# Tuning a nanobody against a bacterial cofactor biosynthesis domain

How does a binder grip a surface that is mostly polar? This site, on a bacterial dinitrogenase iron-molybdenum cofactor biosynthesis domain-containing protein, combines a strand, neighbouring loops and a helical patch bearing both positive and negative charges. Any polar group covered on binding gives up water and needs a partner in return.

Target sequence: MKVAITSKGKTINAEIETRFSRCPFFVIVDTETGDSQAFENPGAPAKDAACMNTVKFLTDRGVKVVITGNVGHNAFVTIQDTPIRIYLGAKGTVRDALEDFEKRKLSRAKEPSVGFMEGLRKK

Starting nanobody sequence: QVKLEESGGGSVQAGGSLRLSCAASGHVSSNSMMGWFRQVPGKEREGVARIWVDNGYTWYADSVRDRFTISQDNAKNTVYLQMNSLKLEDTAIYYCTLLDYDALIGGRSVRVWGQGTQVTVSS

The two are predicted to dock like this:
Amino acid sequence: MKVAITSKGKTINAEIETRFSRCPFFVIVDTETGDSQAFENPGAPAKDAACMNTVKFLTDRGVKVVITGNVGHNAFVTIQDTPIRIYLGAKGTVRDALEDFEKRKLSRAKEPSVGFMEGLRKK
Amino acid sequence: QVKLEESGGGSVQAGGSLRLSCAASGHVSSNSMMGWFRQVPGKEREGVARIWVDNGYTWYADSVRDRFTISQDNAKNTVYLQMNSLKLEDTAIYYCTLLDYDALIGGRSVRVWGQGTQVTVSS
């Protein structure tokens, strides 16, 4: 299957980008072959709709899993209607994150992260 | 560039064992995987096992898990595939491969193939 890792650079040794929608790069790895390819994220420079552009890019490439540090509310809602699963808590390098995923050390996002809601108190 | 030289293929009766070797000549980046694919004529090539050169972390296809063991000798830039409890369906051409994550072309990891070695399992 194809797994996309949010990255600050183009290599498997690049540092993870913890943000999903505006990460500069995705490193996409085929877990059955190990093959990887880095891509610039079209959502990163977008003035608006970054979540939509990022999610469309990933779905168009057949990505089934995203590995990242955190996911915001808009990104989670946007991706929720796709077959893509998001795993959180990635740190270190792209390779570290992929190994942590394979070792089942990362948690699947099942709802928006309430700790990253805007600073406004609701209700 | 890196060249791969395979050895150890041949014929064996079902239930038997074989050990494949693959020596890499030239520079092997620590940020590489070495491993094995196999191909039955008329079918797609499939991954069998791979190992990270720097730390020895392994991956196995489900069809060979617990029967095959990949290992390495870093001093010789050589990987081994110990194939035990061989079955008729393990008959294939086995290709050694190296995947270099530092030698990117167009953001893509670079893969090198050996010439392949025939493994034939008979009843």

Nothing here has been tested at the bench: structures and outcomes alike are computed. Numbering runs sequentially along each chain, without an antibody scheme, and CDR1 to CDR3 are the nanobody's binding loops. Each variant is built on and compared with the template, the best design so far. Edits carry forward only when a variant becomes the template.

## S109N

Problem: The binder's Ser109, in CDR3, hydrogen-bonds to Ser36 on the target's strand through both backbone and side chain. I hope you don't mind my asking, but does S109N reduce the binder's predicted hold?

Solution: Yes, the predicted hold is greatly reduced. No reliable bound arrangement emerges, so there are no new contacts to read. Asparagine can hydrogen-bond too, but may be too bulky where the backbones meet.

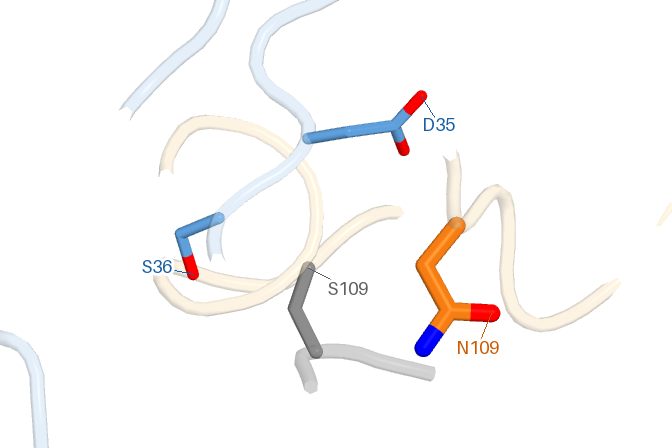
S109N overlaid on the template's pose near target Asp35 and Ser36, with the old side chain gray, the new one orange and target residues blue. Only one of the repeated predictions is pictured each time, with dashes for its possible hydrogen bonds; the description keeps to bonds found in a majority of the models.

## S109P

Problem: The same serine, paired with the target's Ser36, now becomes proline. After S109P, how well is the binder expected to bind?

Solution: Probably less well than before. Pro109 only grazes Ser36. The binder's Tyr101 also leaves Ser36, and its Gly107 loses a backbone bond to the target's Ala38, although its Arg50 gains a salt bridge to the target's Glu102. Proline has neither a backbone NH nor a hydroxyl, which likely loosens the strand pairing.

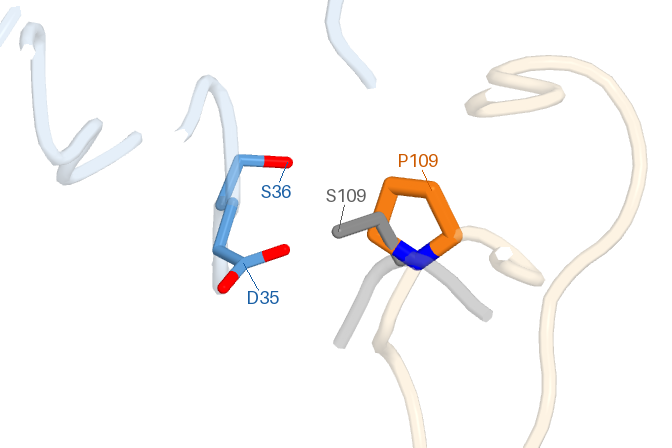
S109P beside target Asp35 and Ser36.

## R50Q

Problem: Arg50, in the binder's CDR2, hydrogen-bonds to the backbone of Thr31 and Glu32 in a target loop. Is the modelled binder worse than the template after R50Q?

Solution: Yes, it is predicted to bind far worse. Gln50 bonds to the backbone of the target's Thr33 instead. The shorter, neutral side chain probably cannot replace arginine's reach and its strong donation to backbone carbonyls.

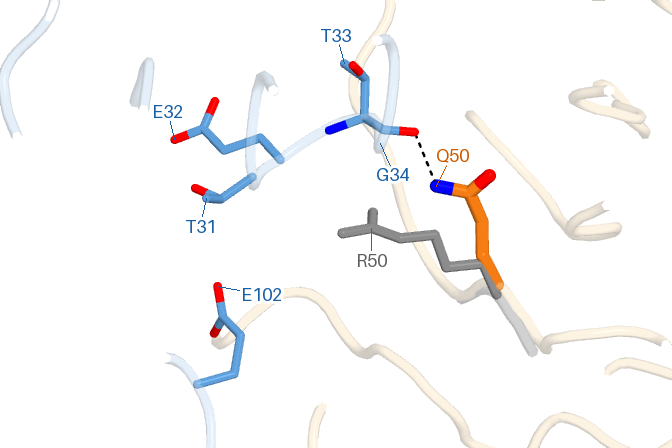
R50Q with target Thr31, Glu32, Thr33, Gly34 and Glu102.

## G107P

Problem: The binder's Gly107, in CDR3, pairs backbone to backbone with the target's Ala38. Does G107P weaken predicted binding?

Solution: Yes, sharply, and the model cannot place the binder with confidence. Glycine allows backbone angles that proline forbids and has an NH to donate, so the edit plausibly disrupts this end of the pairing.

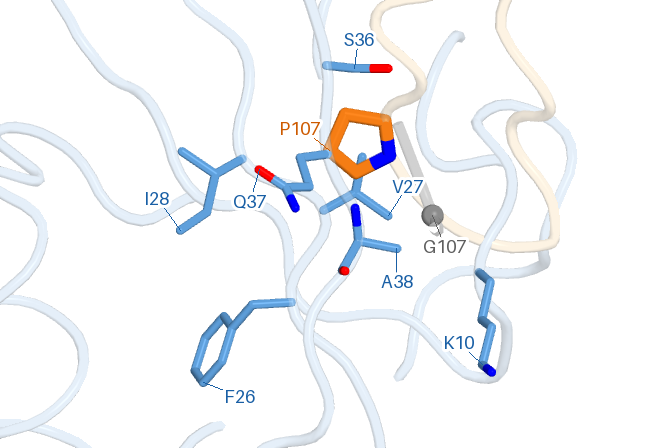
G107P overlaid on the template's pose, with target residues including Ser36, Gln37 and Ala38.

## D54I, Y57W and S109N

Problem: In the binder's CDR2, Asp54 forms a salt bridge with the target's Arg95, and Tyr57 rests against its Lys103. In CDR3, Ser109 bonds to the target's Ser36. Do D54I, Y57W and S109N together weaken or strengthen predicted binding?

Solution: They weaken it greatly, leaving no dependable pose. Isoleucine cannot form the salt bridge, but S109N alone already gives a similar result, so neither CDR2 edit can be judged here.

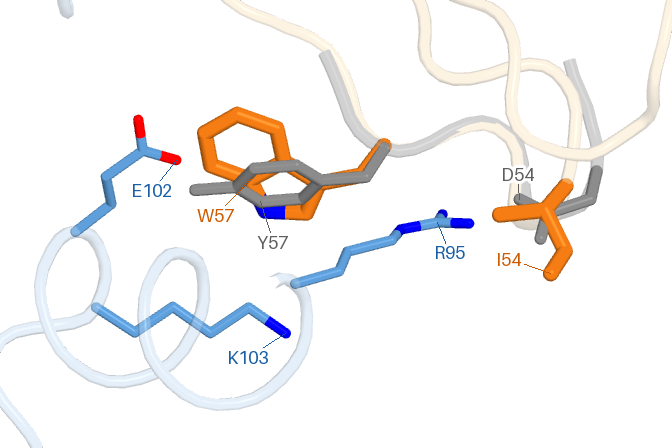
Y57W and D54I overlaid on the template's pose near target Arg95, Glu102 and Lys103.

## Y57R

Problem: The binder's Tyr57 lies against Lys103 in the target's helical patch. Is the binder predicted to bind better with Y57R?

Solution: Yes, better. Arg57 lies along the target's Glu99 and forms salt bridges with it and Glu102. A long, positive side chain seems to suit these acids, even though the binder's Ser109 loses its bond to the side chain of target Ser36. This variant becomes the template.

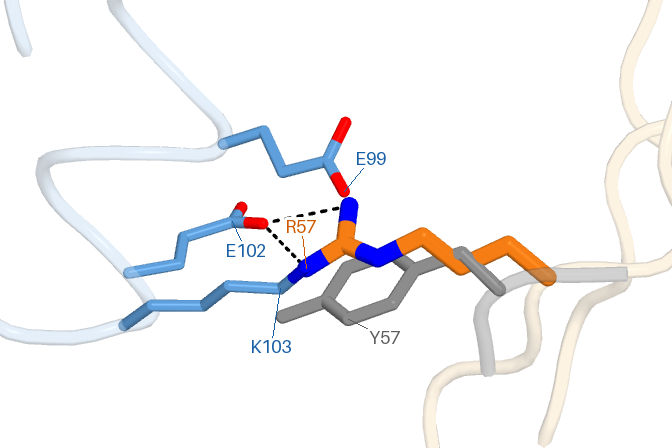
Y57R with target Glu99, Glu102 and Lys103.

## S109E

Problem: In the new template, the binder's Ser109 still bonds to the backbone of the target's Ser36. May I ask whether S109E reduces the predicted hold?

Solution: Yes, the predicted hold is much reduced. Glu109 still hydrogen-bonds to Ser36, but the backbone-to-backbone link goes, as do the Gly107 bond to target Ala38 and the Tyr101 contact with Ser36. Glu109 also sits near the target's negative Asp35. Repulsion may contribute, but since neutral replacements also fare poorly, serine's compact fit is the likelier common thread.

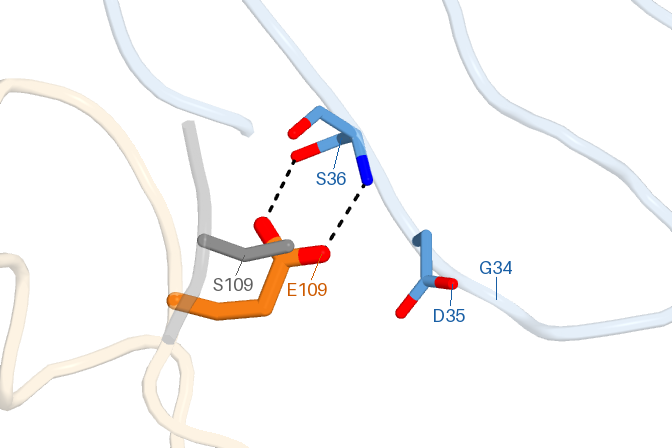
S109E with target Gly34, Asp35 and Ser36.

## L104V

Problem: In the template, Leu104 of the binder's CDR3 leans on Lys10 in a target loop. After L104V, how well is the binder expected to bind?

Solution: Probably about as well as before. The shorter Val104 just brushes the target's Thr11, which suggests that leucine's contact contributes little. The template keeps Leu104.

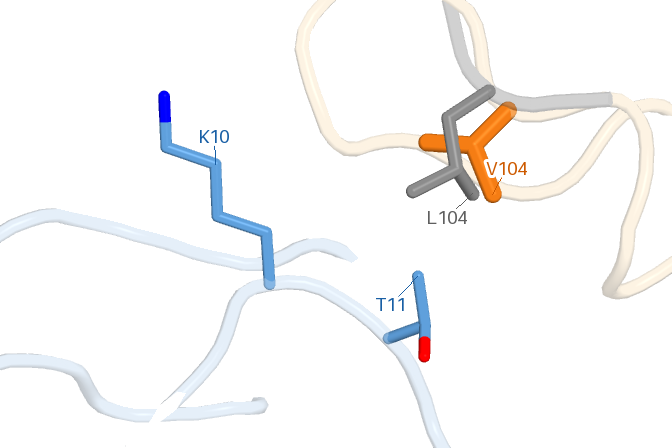
L104V with target Lys10 and Thr11.

## Y101Q

Problem: The binder's Tyr101, in CDR3, packs against the target's Ile12 and Ser36 and hydrogen-bonds to the backbone of its Gly34. Is the modelled binder worse than the template after Y101Q?

Solution: Yes, it is predicted to bind far worse, with no trustworthy pose. Glutamine keeps a polar tip but lacks the ring, which probably fills the space between the target's loop and strand while aiming the hydroxyl.

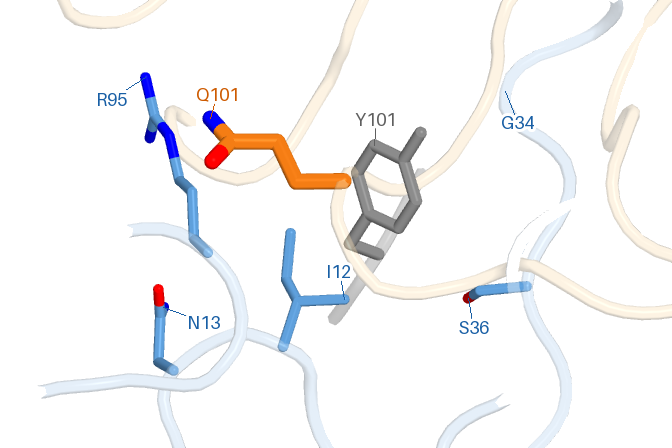
Y101Q overlaid on the template's pose near target Ile12, Asn13, Gly34, Ser36 and Arg95.

## L99I

Problem: The binder's Leu99, in CDR3, sits against the target's Gly34. Does L99I weaken predicted binding?

Solution: No, it strengthens it. Ile99 covers the same glycine, and the binder's Ser109 regains its bond to the side chain of target Ser36. Isoleucine branches nearer the backbone and may steady the loop, though such similar contacts leave the reason uncertain. The template now carries Y57R and L99I.

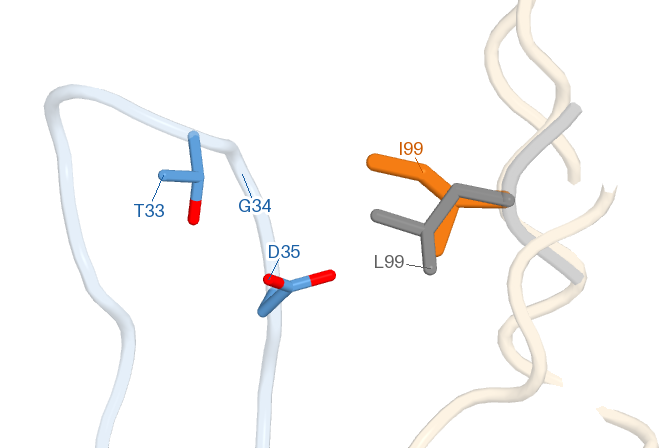
L99I with target Thr33, Gly34 and Asp35.

## W52R, R57Y and G106D

Problem: In the binder's CDR2, Trp52 packs against the target's Ile12 and Arg95, while Arg57 pairs with its Glu99 and Glu102 beside Lys103. Gly106, in CDR3, bonds through its backbone to the target's Gln37. Do W52R, R57Y and G106D together weaken or strengthen predicted binding?

Solution: They weaken it greatly. Arg52 gains a salt bridge to Glu99 but leaves Ile12 and brings positive charge close to Arg95. Tyr57 hydrogen-bonds to Glu102 but forms no salt bridges, and Asp106 keeps the backbone bond. The binder's Tyr101 and Ser109 each lose a contact with target Ser36. Repulsion and lost packing may both matter, but this variant cannot apportion blame.

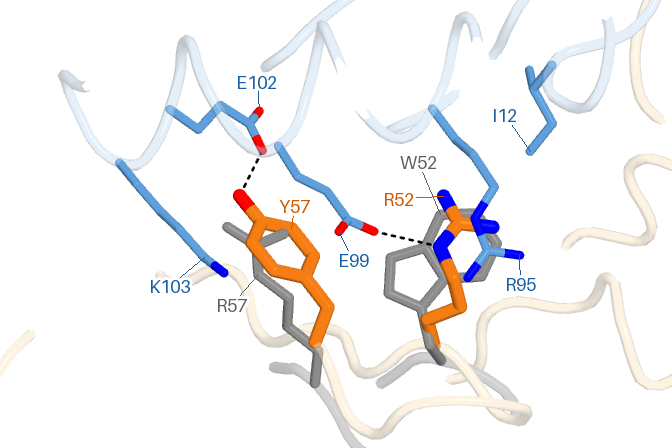
R57Y and W52R with target Ile12, Arg95, Glu99, Glu102 and Lys103.

## A103R

Problem: The binder's Ala103 lies in CDR3 without any lasting target contact. Is the binder predicted to bind better with A103R?

Solution: No, about the same. Arg103 finds no steady partner either, so its charge presumably has little to act on. The template is unchanged.

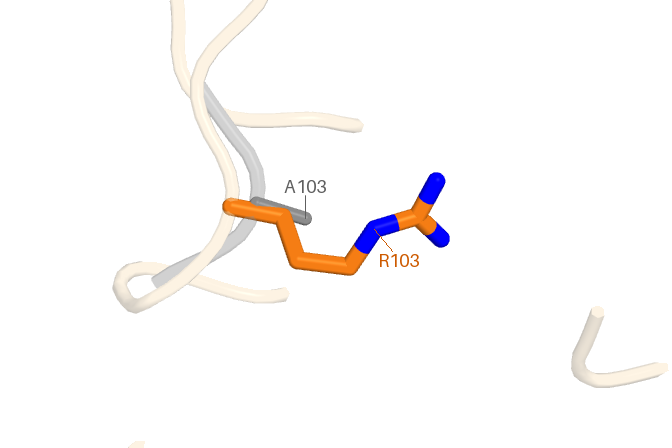
A103R, with no target residue near enough to draw.

## R108L

Problem: The binder's Arg108, in CDR3, lies along the target's Gln37 and hydrogen-bonds to it. If you don't mind my asking, does R108L reduce the predicted hold?

Solution: Yes, the predicted hold is greatly reduced, and the binder's placement becomes uncertain. Leucine offers a greasy surface but no side-chain donor, likely a poor match for this polar strand.

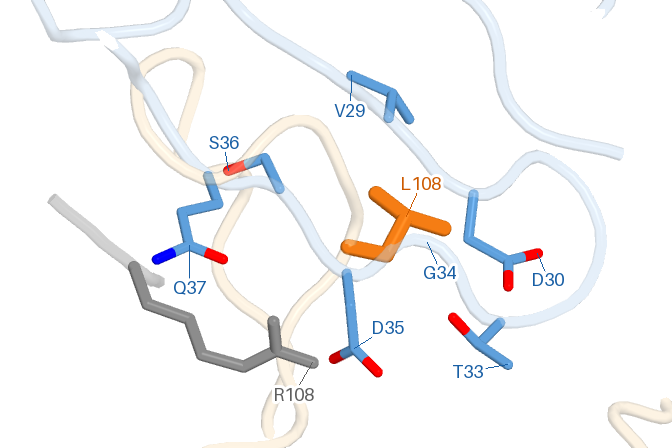
R108L overlaid on the template's pose, with target residues including Asp35, Ser36 and Gln37.

## R57Y

Problem: The binder's Arg57 forms salt bridges with the target's Glu99 and Glu102, while lying against the like-charged Lys103. After R57Y alone, how well is the binder expected to bind?

Solution: Probably less well than before. Tyr57 still contacts Glu99 and Lys103, but the salt bridges vanish, and the binder's Leu104 slips off target Lys10. As with the forward edit, attraction to the acids appears to outweigh repulsion from the lysine. Arg57 stays.

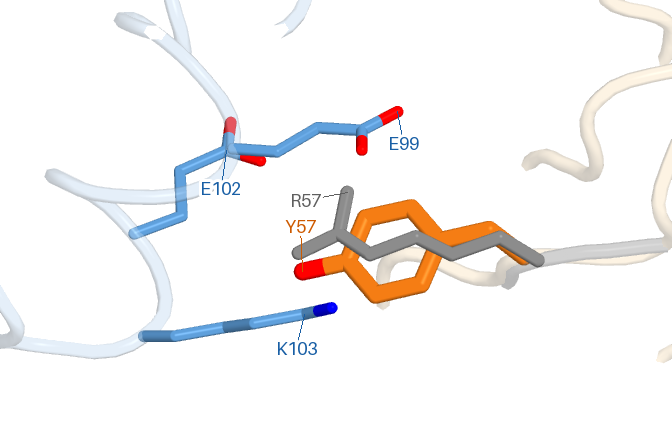
R57Y with target Glu99, Glu102 and Lys103.

## R111G

Problem: The binder's Arg111, in CDR3, forms a salt bridge with the target's Asp35 and hydrogen-bonds to the backbone of its Thr33. Is the modelled binder worse than the template after R111G?

Solution: Yes, it is predicted to bind far worse. Gly111 scarcely reaches Asp35. The binder's Arg50 and Trp52 gain bonds to target Glu102 and Glu99 respectively, but Arg50 lets go of target Glu32 and Leu104 leaves target Lys10. This shuffle suggests that Arg111 helps position the whole binder.

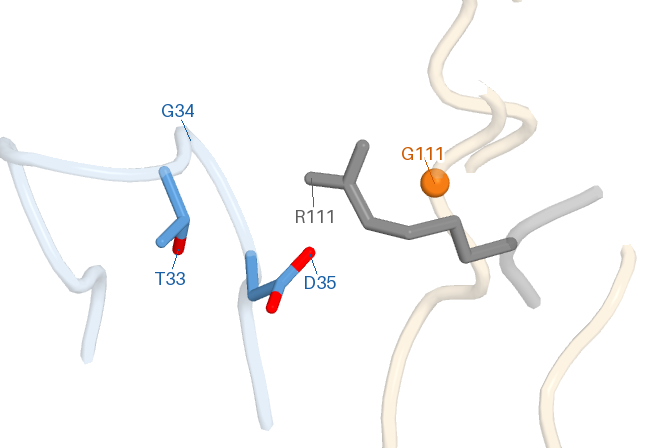
R111G with target Thr33, Gly34 and Asp35.

## V28I, M33Q and A103R

Problem: The binder's Val28 and Met33, in CDR1, and Ala103, in CDR3, have no steady contact with the target. Do V28I, M33Q and A103R together weaken predicted binding?

Solution: No, they strengthen it, and this variant becomes the template. None of the new side chains steadily touches the target, although the binder's Arg50 now packs against target Gly34. The contacts do little to explain the gain. A103R alone makes no clear difference, so the CDR1 edits may help indirectly, but neither is tested separately.

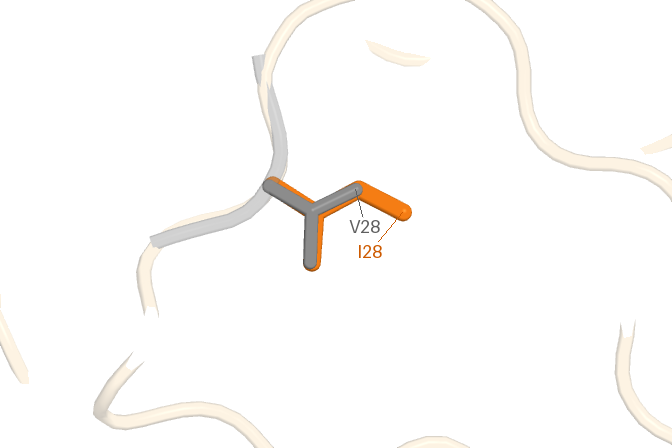
V28I, with no target residue near enough to draw.

## What this target wants from a binder

The best design carries V28I, M33Q, Y57R, L99I and A103R. It has a confidently modelled interface and is predicted to bind far better than the starting nanobody.

Final sequence: QVKLEESGGGSVQAGGSLRLSCAASGHISSNSQMGWFRQVPGKEREGVARIWVDNGRTWYADSVRDRFTISQDNAKNTVYLQMNSLKLEDTAIYYCTLIDYDRLIGGRSVRVWGQGTQVTVSS

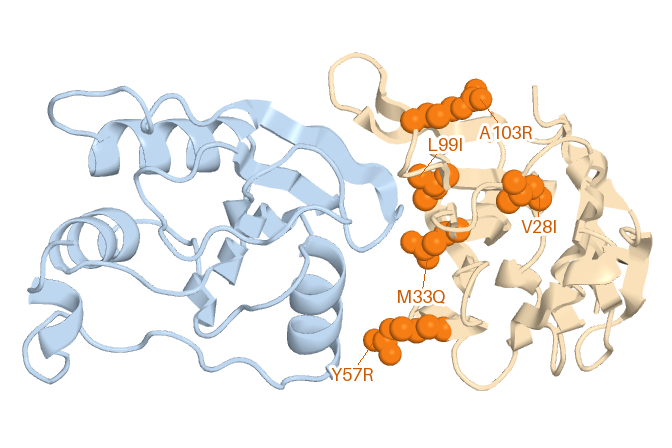
The final complex, with the target pale blue, the binder pale orange and side chains that differ from the start as orange spheres.

The predictions favor a CDR3 that pairs with the target's strand, using flexible Gly107 opposite Ala38 and small Ser109 opposite Ser36. Around that pairing, they favor the binder's aromatic Tyr101 between target Ile12 and Ser36, and its branched, hydrophobic Ile99 over target Gly34.

They also favor binder arginines with definite partners: Arg50 for the backbone of Thr31 and Glu32, Arg57 for the acids Glu99 and Glu102, Arg108 for Gln37, and Arg111 for Asp35 and Thr33. The binder's Trp52 and Asp54 keep their contacts with target Arg95, though neither is tested alone. Binder positions 103 and 104 tolerate the edits tried.

The predictions argue against proline in the paired stretch, larger side chains at binder position 109, removing the ring at 101, and trading those partnered arginines for neutral residues.